Side-chain preferences of a minibinder modelled against MntR

A tyrosine, able both to pack with its ring and to hydrogen-bond with its hydroxyl, stood out on the helical surface of the target, the bacterial transcriptional regulator MntR. Around it lay leucines and other hydrophobic residues, bordered by basic side chains and a run of glutamates. All structures and binding outcomes described here were computed rather than measured.

The target sequence was: MAKAVARKQLPAGITPVIEDYLKTIYFMAQEQAQVKTTDVAKRLRVKPSSVTAMLKTLADLKLVEYRPYYGVALTPLGNQIALEVIRHHRLIELYLVKALGFSWDEVHEEAEVLEHVLSEKLEARIAAHLGDPTLDPHGDPIPALDGTLPETATMTLADAPLRKRLRVVRVRDQDAERLRYIATLGLVPGAHLRLIERAPFEGPVTVRIGKRVHALDSRLARTILVEEAPRHPS

The starting binder, a helical protein of 73 residues, was: SAADRYAASLSPEERRDHLWILAELLPRLIAQLAEFERNGSGAFSEYNQRRRRKLRRAIRRAYRFLARFLRQQ

Predicted complex (target, then binder):
């Protein structure tokens, strides 16, 4: 059985360090308008001088555009490489959970290692084994082979309508302690709940999951993406 | 354990997939560890040290899973 192959050949000199930087810059660009070197250093837990040196390397490889007043931006090639690494990461997380019994709070650190060692052949076998998935254990979209991202829900639990049946679609947080806490409340992808109360002035939200009621601070509620769960699925 | 129960529940085809995947991952992990060991004193030595520790853990886990799936046969 011949499989469709749309393979981008990676440029020479792409190391795990470079891949980590590209992925980090990609995510920061989704979160903020300007990606600063000091923010990159904090996120990667490296010295600012190391970031400056790496940015010169990435610019020489045509993977980023570095500008003192505007920060760092990925070129189209840099963006493509970042999305390929993200695809490896999210496929691995799902494999670890479904096949090897990892919990969803454990998989991020493991995937950070394994994402750099996947070949195209290995990636394809993992994807096929999992049934060509579109979502990882946190509900994060898995980039397609052509680099496109599946659309995902945008409504947070903090903004959800009161007293409607809701379903958790995605949890954007990757912090292990917060993920464990969210799981103790039952707020994992696929879970059903109702928002009972929202305190004013960005106060906590109160949710009902089955017979249990929990209060969450609004910052945590903003990491949990939900959709209305209609009586008839569409 | 949950890992033991999962391994025991696999069909022969699922077991072969896991064995193949682990057998492909393991040499790649070992090669990457060797690369980081050669470059431990480089410009990114703190990063390399963190990566080496994580790679060693991943290799040990891969060996344990491989052994587990082989013993279920």
């Amino acid at each position: 059985m011949a499989k469709a192959v749309a393979r981008k050949q990676l440029p020479a000199g792409i190391t795990p360090v470079i891949e980590d930087y590209l992925k980090t810059i990609y995510f920061m660009a989704q979160e903020q308008a300007q990606v600063k070197t000091t923010d990159v250093a904090k996120r990667l837990r490296v010295k600012p001088s190391s970031v400056t040196a790496m940015l010169k390397t990435l610019a020489d490889l045509k993977l980023v555009e570095y500008r003192p007043y505007y920060g760092v931006a990925l070129t189209p090639l840099g963006n493509q490489i970042a999305l390929e690494v993200i695809r490896h990461h999210r496929l691995i997380e799902l494999y670890l959970v479904k096949a090897l019994g990892f919990s969803w709070d454990e998989v991020h650190e493991e995937a950070e290692v394994l994402e750099h060692v996947l070949s195209e052949k290995l990636e394809a076998r993992i994807a096929a084994h999992l049934g060509d998935p579109t979502l990882d254990p946190h509900g994060d979209p898995i980039p397609a082979l052509d680099g496109t991202l599946p659309e995902t829900a945008t409504m947070t639990l903090a903004d959800a309508p009161l007293r409607k049946r809701l379903r958790v679609v995605r949890v954007r947080d990757q912090d292990a302690e917060r993920l464990r806490y969210i799981a103790t409340l039952g707020l994992v992808p696929g879970a059903h709940l109702r928002l009972i109360e929202r305190a004013p002035f960005e106060g906590p939200v109160t949710v009902r999951i089955g017979k249990r009621v929990h209060a969450l601070d609004s910052r945590l509620a903003r990491t949990i993406l939900v959709e209305e769960a209609p009586r008839h699925p569409s | 354990s949950a890992a033991d129960r999962y391994a025991a529940s696999l069909s022969p085809e699922e077991r072969r997939d896991h064995l193949w995947i682990l057998a492909e991952l393991l040499p790649r992990l070992i090669a990457q560890l060797a690369e980081f060991e050669r470059n431990g004193s480089g410009a990114f030595s703190e990063y390399n040290q963190r990566r080496r520790r994580k790679l060693r853990r991943a290799i040990r886990r891969a060996y344990r899973f491989l052994a587990r799936f082989l013993r279920q046969q």

Each candidate was made by mutating the running best, initially the starting binder.

The first candidate carried Ile21→Leu/Leu25→Lys/Phe36→Leu/Phe65→Ile. In the binder's second helix, Ile21 had nestled among target Tyr95, Leu122, Arg125 and Ile126, Leu25 against target Leu122, and Phe36 against target Pro16. Phe65, in the third helix, had touched target Leu100 and Phe102. The variant was expected to bind far less tightly than the running best, and no reliable complex emerged. A lysine charge on a hydrophobic surface was a plausible cause, though the other mutations could have contributed.

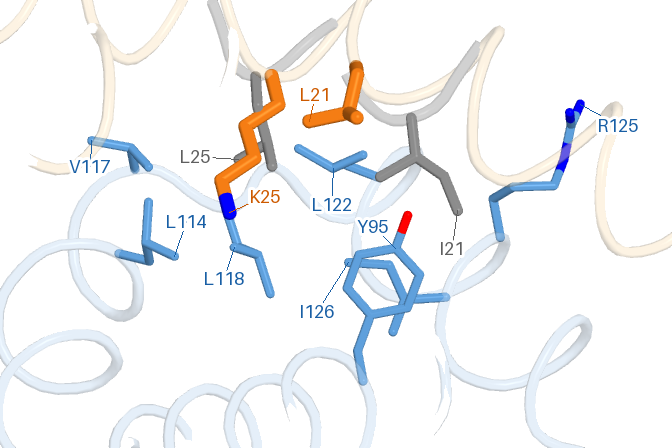
Ile21→Leu/Leu25→Lys laid onto the earlier pose, with old side chains gray, new ones orange, and target residues, including Tyr95, Leu122 and Ile126, blue. Dashes in these pictures mark polar contacts in a single prediction; the description keeps to bonds found in a majority of the models.

Phe44→Met/Phe65→Leu replaced a loop ring resting on target Ser50 and Met54, along with the ring facing target Leu100 and Phe102. As far as predicted binding went, the pair was neutral, and it was not kept. Met44 found no stable partner and Leu65 only grazed the old ones, suggesting that neither ring was essential.

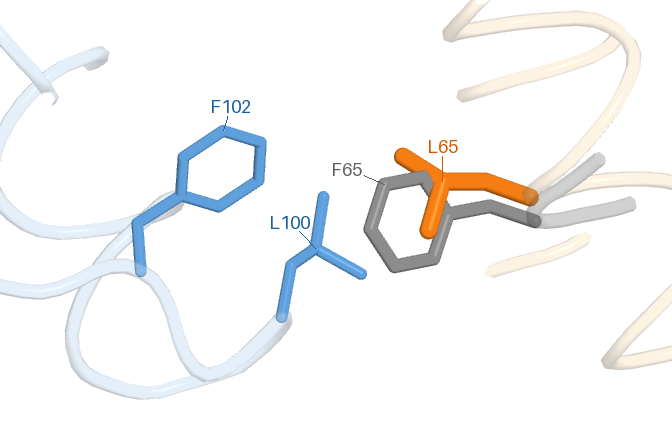
Phe65→Leu beside target Leu100 and Phe102.

Ile21→Val/Tyr47→Glu shortened the isoleucine beside target Tyr95 and replaced a third-helix tyrosine that had touched target Val17 and hydrogen-bonded to target Asp20. The mutations left a weaker binder in the prediction. Val21 no longer reached target Arg125, Glu47 merely brushed target Leu44 and Val46, and binder Asp17, Arg50 and Arg51 lost hydrogen bonds. Either reduced packing or a new carboxylate near the target's aspartate might have been responsible.

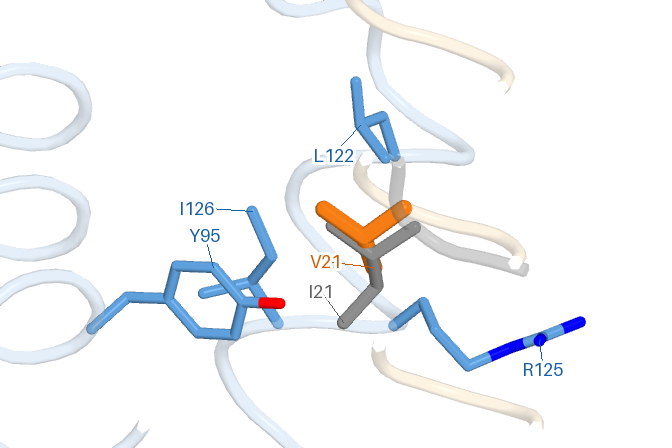
Ile21→Val among target Tyr95, Leu122, Arg125 and Ile126.

Ile21→Trp changed only the residue seated among target Tyr95, Leu122, Arg125 and Ile126. With it, the modelled binder appeared likely to bind much less avidly. It could not be placed with confidence, probably because the indole was too large for the space that isoleucine had filled.

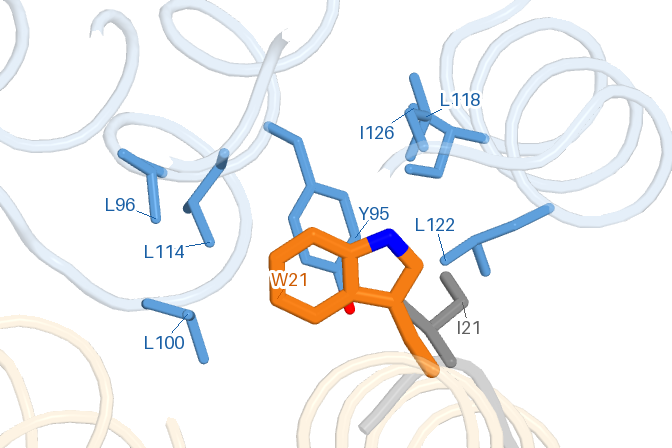
Ile21→Trp with target residues including Tyr95, Leu96, Leu122 and Ile126.

Tyr6→Phe/Ile21→Phe/Phe44→Tyr/Lys54→Tyr revisited binder positions 21 and 44. It also altered first-helix Tyr6, which had rested on target Ala99, and third-helix Lys54, which had paired with target Glu109 and touched target Val113. According to the structural model, the set sharply decreased binding, leaving no dependable arrangement. Crowding at position 21 would agree with the tryptophan result, but was not isolated here.

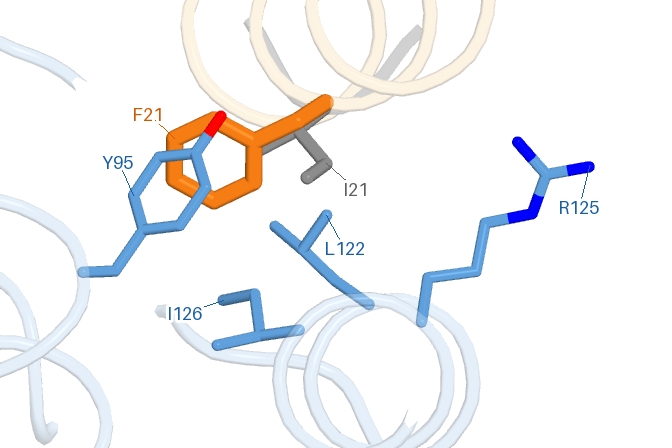
Ile21→Phe among target Tyr95, Leu122, Arg125 and Ile126.

Trp20→Asp removed a second-helix ring that had lain across target Lys121, Leu122 and Arg125. This variant was expected to bind less tightly than the running best. Asp20 formed a salt bridge with target Arg125, but an ion pair apparently could not repay the loss of broad packing against the leucine and the aliphatic stems of its basic neighbours.

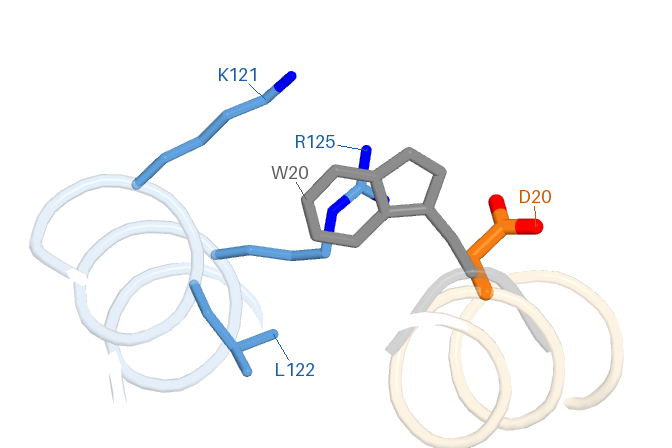
Trp20→Asp beside target Lys121, Leu122 and Arg125.

In Asp17→Gln/Ala58→Ser, the second-helix aspartate had formed a salt bridge with target Arg125 and a hydrogen bond with target His129, while the third-helix alanine had scarcely reached target Glu110 and Val113. For computed binding, the combination was neutral and was set aside. Gln17 kept only glancing contact, whereas Ser58 hydrogen-bonded to target Glu110, so a loss and a gain may have cancelled.

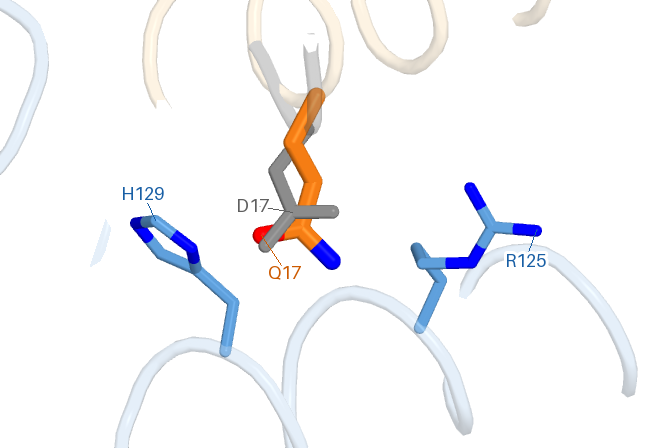
Asp17→Gln beside target Arg125 and His129.

Arg61→Gln removed a third-helix charge that had paired with target Glu110, on a side chain also touching target Phe102. It left an about equally good binder in the model, and the running best stood. Gln61 retained the contact with the target's ring, suggesting that the salt bridge had added little.

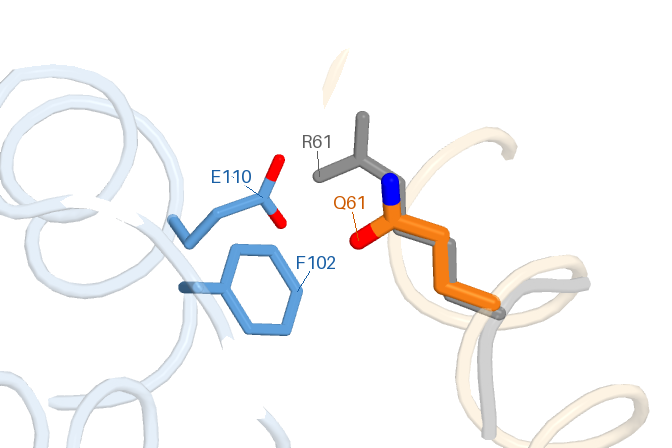
Arg61→Gln beside target Phe102 and Glu110.

His18→Asn altered a second-helix residue that had hydrogen-bonded to target Tyr95 and leaned on target Ala99 and His129. With this mutation, the binder was predicted to bind more avidly, and it became the running best. Asn18 hydrogen-bonded to both Tyr95 and His129 of the target, and binder Glu14 settled against that histidine. The compact amide probably fitted between these polar groups better than the imidazole had.

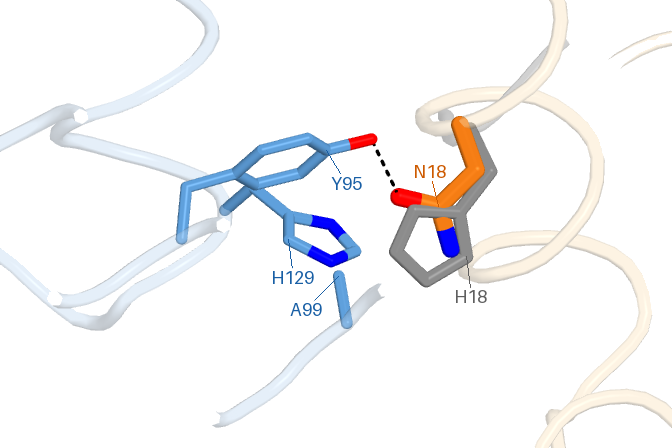
His18→Asn among target Tyr95, Ala99 and His129.

Asn18→Asp/Tyr47→Arg placed charges at that bridging position and at the tyrosine facing target Val17 and Asp20. According to the structural model, the pair greatly decreased binding. Asp18 kept the hydrogen bonds and Arg47 paired with target Glu109, but the binder shifted, drawing its Ile21 off target Leu122. The cost of desolvating a carboxylate may have contributed, although the contacts alone did not explain so large a decline.

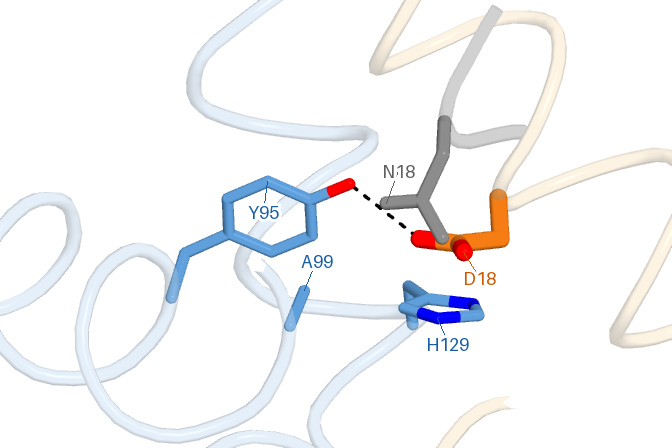
Asn18→Asp among target Tyr95, Ala99 and His129.

Glu14→Phe/Leu25→Ala changed second-helix residues that had touched target His129 and Leu122, respectively. The variant was expected to bind far less tightly than the running best, and its position on the target was unresolved. Alanine may have left a hydrophobic gap, or the new ring may have crowded the target's histidine.

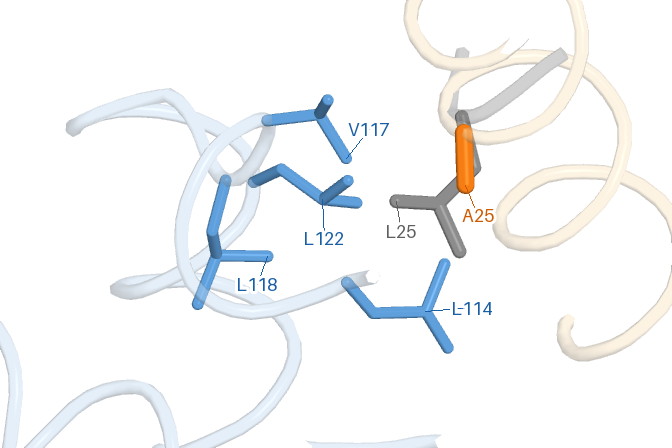
Leu25→Ala near target Leu114, Val117, Leu118 and Leu122.

Asn18→Ser/Leu25→His/Arg28→Lys/Phe65→Met replaced the bridging amide, the leucine on target Leu122, a second-helix arginine lying along target Val117 and Ser119, and the ring on target Leu100 and Phe102. As far as predicted binding went, the set was severely detrimental, yielding no credible complex. As with lysine and alanine, histidine at position 25 may have been a poor substitute for leucine's nonpolar bulk, though none was tried alone.

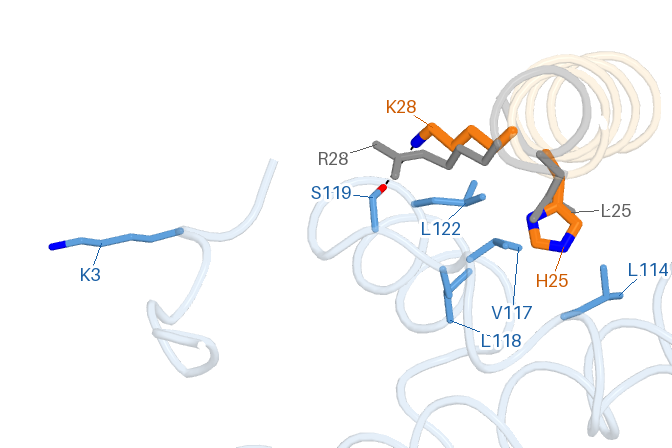
Leu25→His/Arg28→Lys with target residues including Val117, Ser119 and Leu122.

Phe44→Gln/Arg51→Met/Ala58→Ser/Phe69→Tyr altered the loop ring on target Ser50 and Met54, together with the third helix. There Arg51 had bonded to target Asp20 and the backbone of target Glu112, Ala58 had grazed target Val113, and Phe69 had touched target Leu100. The mutations left a stronger predicted binder, which became the running best. Gln44 hydrogen-bonded to target Tyr21 and the backbone of target Ser50, and Ser58 to target Glu110, while Met51 made only faint contact and Tyr69 none that persisted. The new hydrogen bonds may have helped, but no single mutation could be credited, and Ser58 had earlier been part of a neutral pair.

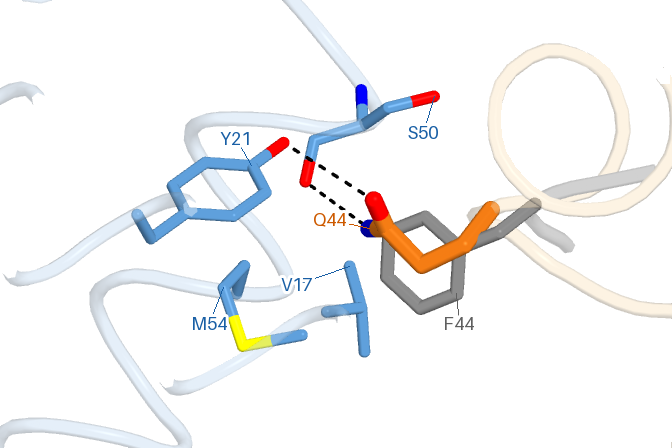
Phe44→Gln among target Val17, Tyr21, Ser50 and Met54.

Lys54→Arg lengthened a side chain that had paired with target Glu109, touched target Val113 and sat near the like charge of target Arg45. With it, the modelled binder seemed likely to bind much as before, and it was not retained. Arg54 reproduced those contacts, presumably because the charge was conserved, and a new salt bridge from binder Arg57 to target Glu109 brought no evident benefit.

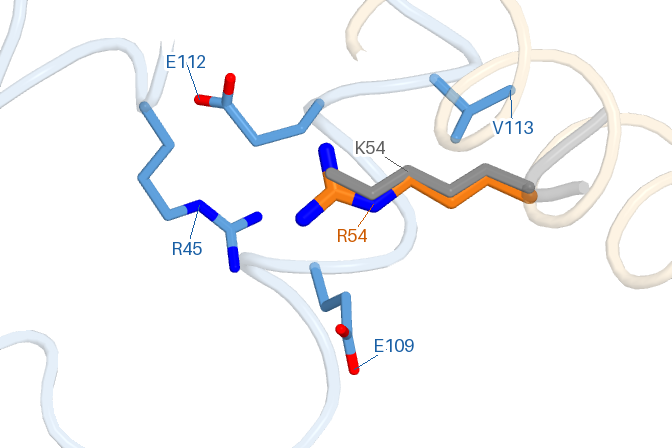
Lys54→Arg near target Arg45, Glu109, Glu112 and Val113.

Leu29→Phe/Phe65→Gln enlarged a second-helix residue that had touched target Leu114 and Val117, and removed the ring on target Leu100 and Phe102. According to the structural model, the pair increased binding, and it became the running best. The binder shifted, with Phe29 against target Leu100 and Leu114, Gln65 hydrogen-bonded to the backbone of target Ala99, and Leu25 now reaching target Tyr95. The new ring appeared to take over hydrophobic packing from the old one, so the mutations may have worked jointly.

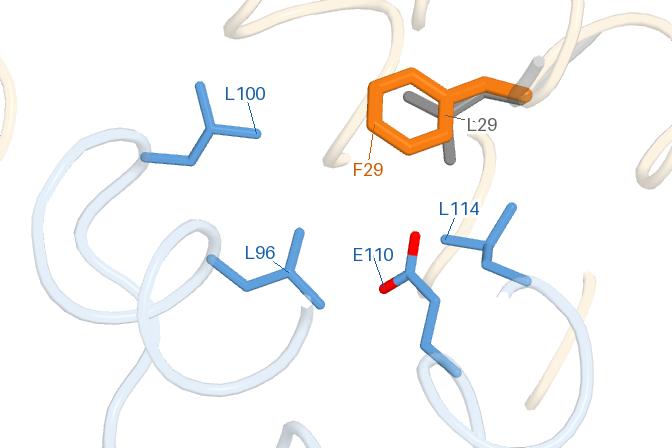
Leu29→Phe near target Leu96, Leu100, Glu110 and Leu114, with the old binder laid onto the new pose.

In Leu10→His/Ile21→Thr/Glu24→Gln/Arg28→Lys, the loop leucine had touched target His129, and the isoleucine target Tyr95, Arg125, Ile126 and His129. Binder Glu24 and Arg28 had both lain against target Leu122, the arginine also bonding to the backbone of target Val117. The variant was expected to bind far less tightly than the running best and had no trustworthy placement. A smaller, polar residue at position 21 was one likely liability among several.

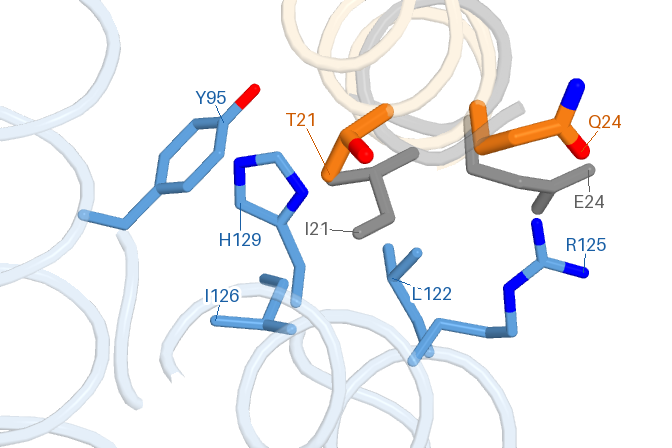
Ile21→Thr/Glu24→Gln among target Tyr95, Leu122, Arg125, Ile126 and His129.

Leu10→Phe changed only the loop residue on target His129. For predicted binding, it was strongly detrimental. Phe10 still touched the histidine, while binder Ala3 lost contact with target Leu100. The ring may have displaced the first helix, but this modest change did not account for the size of the effect.

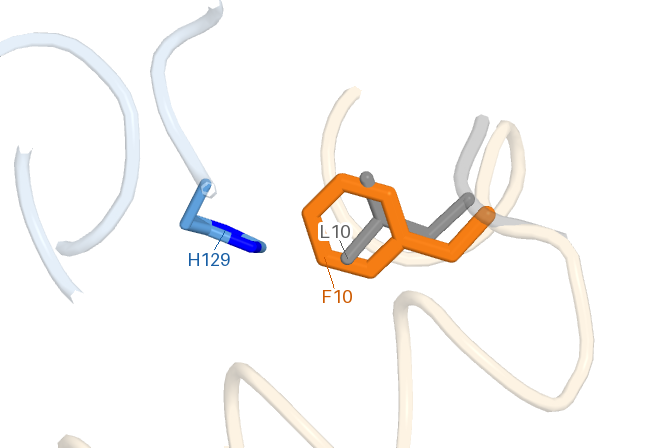
Leu10→Phe beside target His129.

The best design overall carried His18→Asn/Leu29→Phe/Phe44→Gln/Arg51→Met/Ala58→Ser/Phe65→Gln/Phe69→Tyr. It had a confidently modelled interface and was predicted to bind far better than the starting binder.

Its sequence was: SAADRYAASLSPEERRDNLWILAELLPRFIAQLAEFERNGSGAQSEYNQRMRRKLRRSIRRAYRQLARYLRQQ

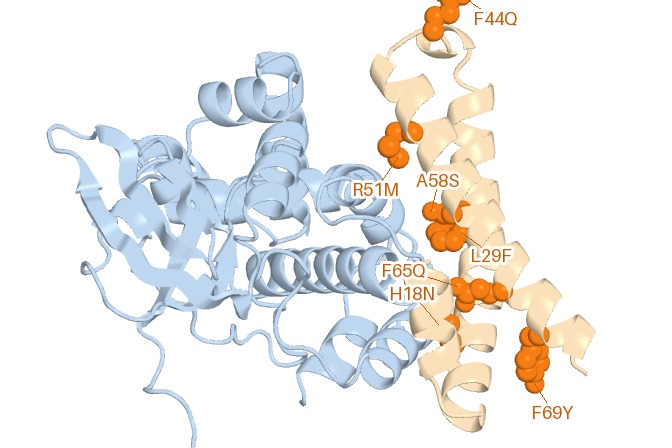
The whole final complex, with the target pale blue, the binder pale orange, and side chains that differ from the start as orange spheres.

Taken together, the predictions favored an interface carried by the binder's second helix. They preferred a small neutral amide at position 18 to bridge target Tyr95 and His129, a broad ring at 20 across target Lys121, Leu122 and Arg125, and medium aliphatic side chains, isoleucine at 21 and leucine at 25, beside target Tyr95. Phenylalanine at 29, against target Leu100 and Leu114, was favored together with glutamine at 65. The third helix met the target's acidic stretch, with binder Arg50, Arg57 and Ser58 engaging target Glu109, Glu106 and Glu110, respectively, and it had tolerated substitutions at 54 and 61 before the binder shifted. The predictions argued against aromatic bulk at binder positions 10 and 21 and against trading the packing at 20 for a salt bridge. Less certainly, since these mutations came in combinations, they also disfavored a smaller residue at 21, a small or polar one at 25, lysine at 28, and a charge at 18 or 47.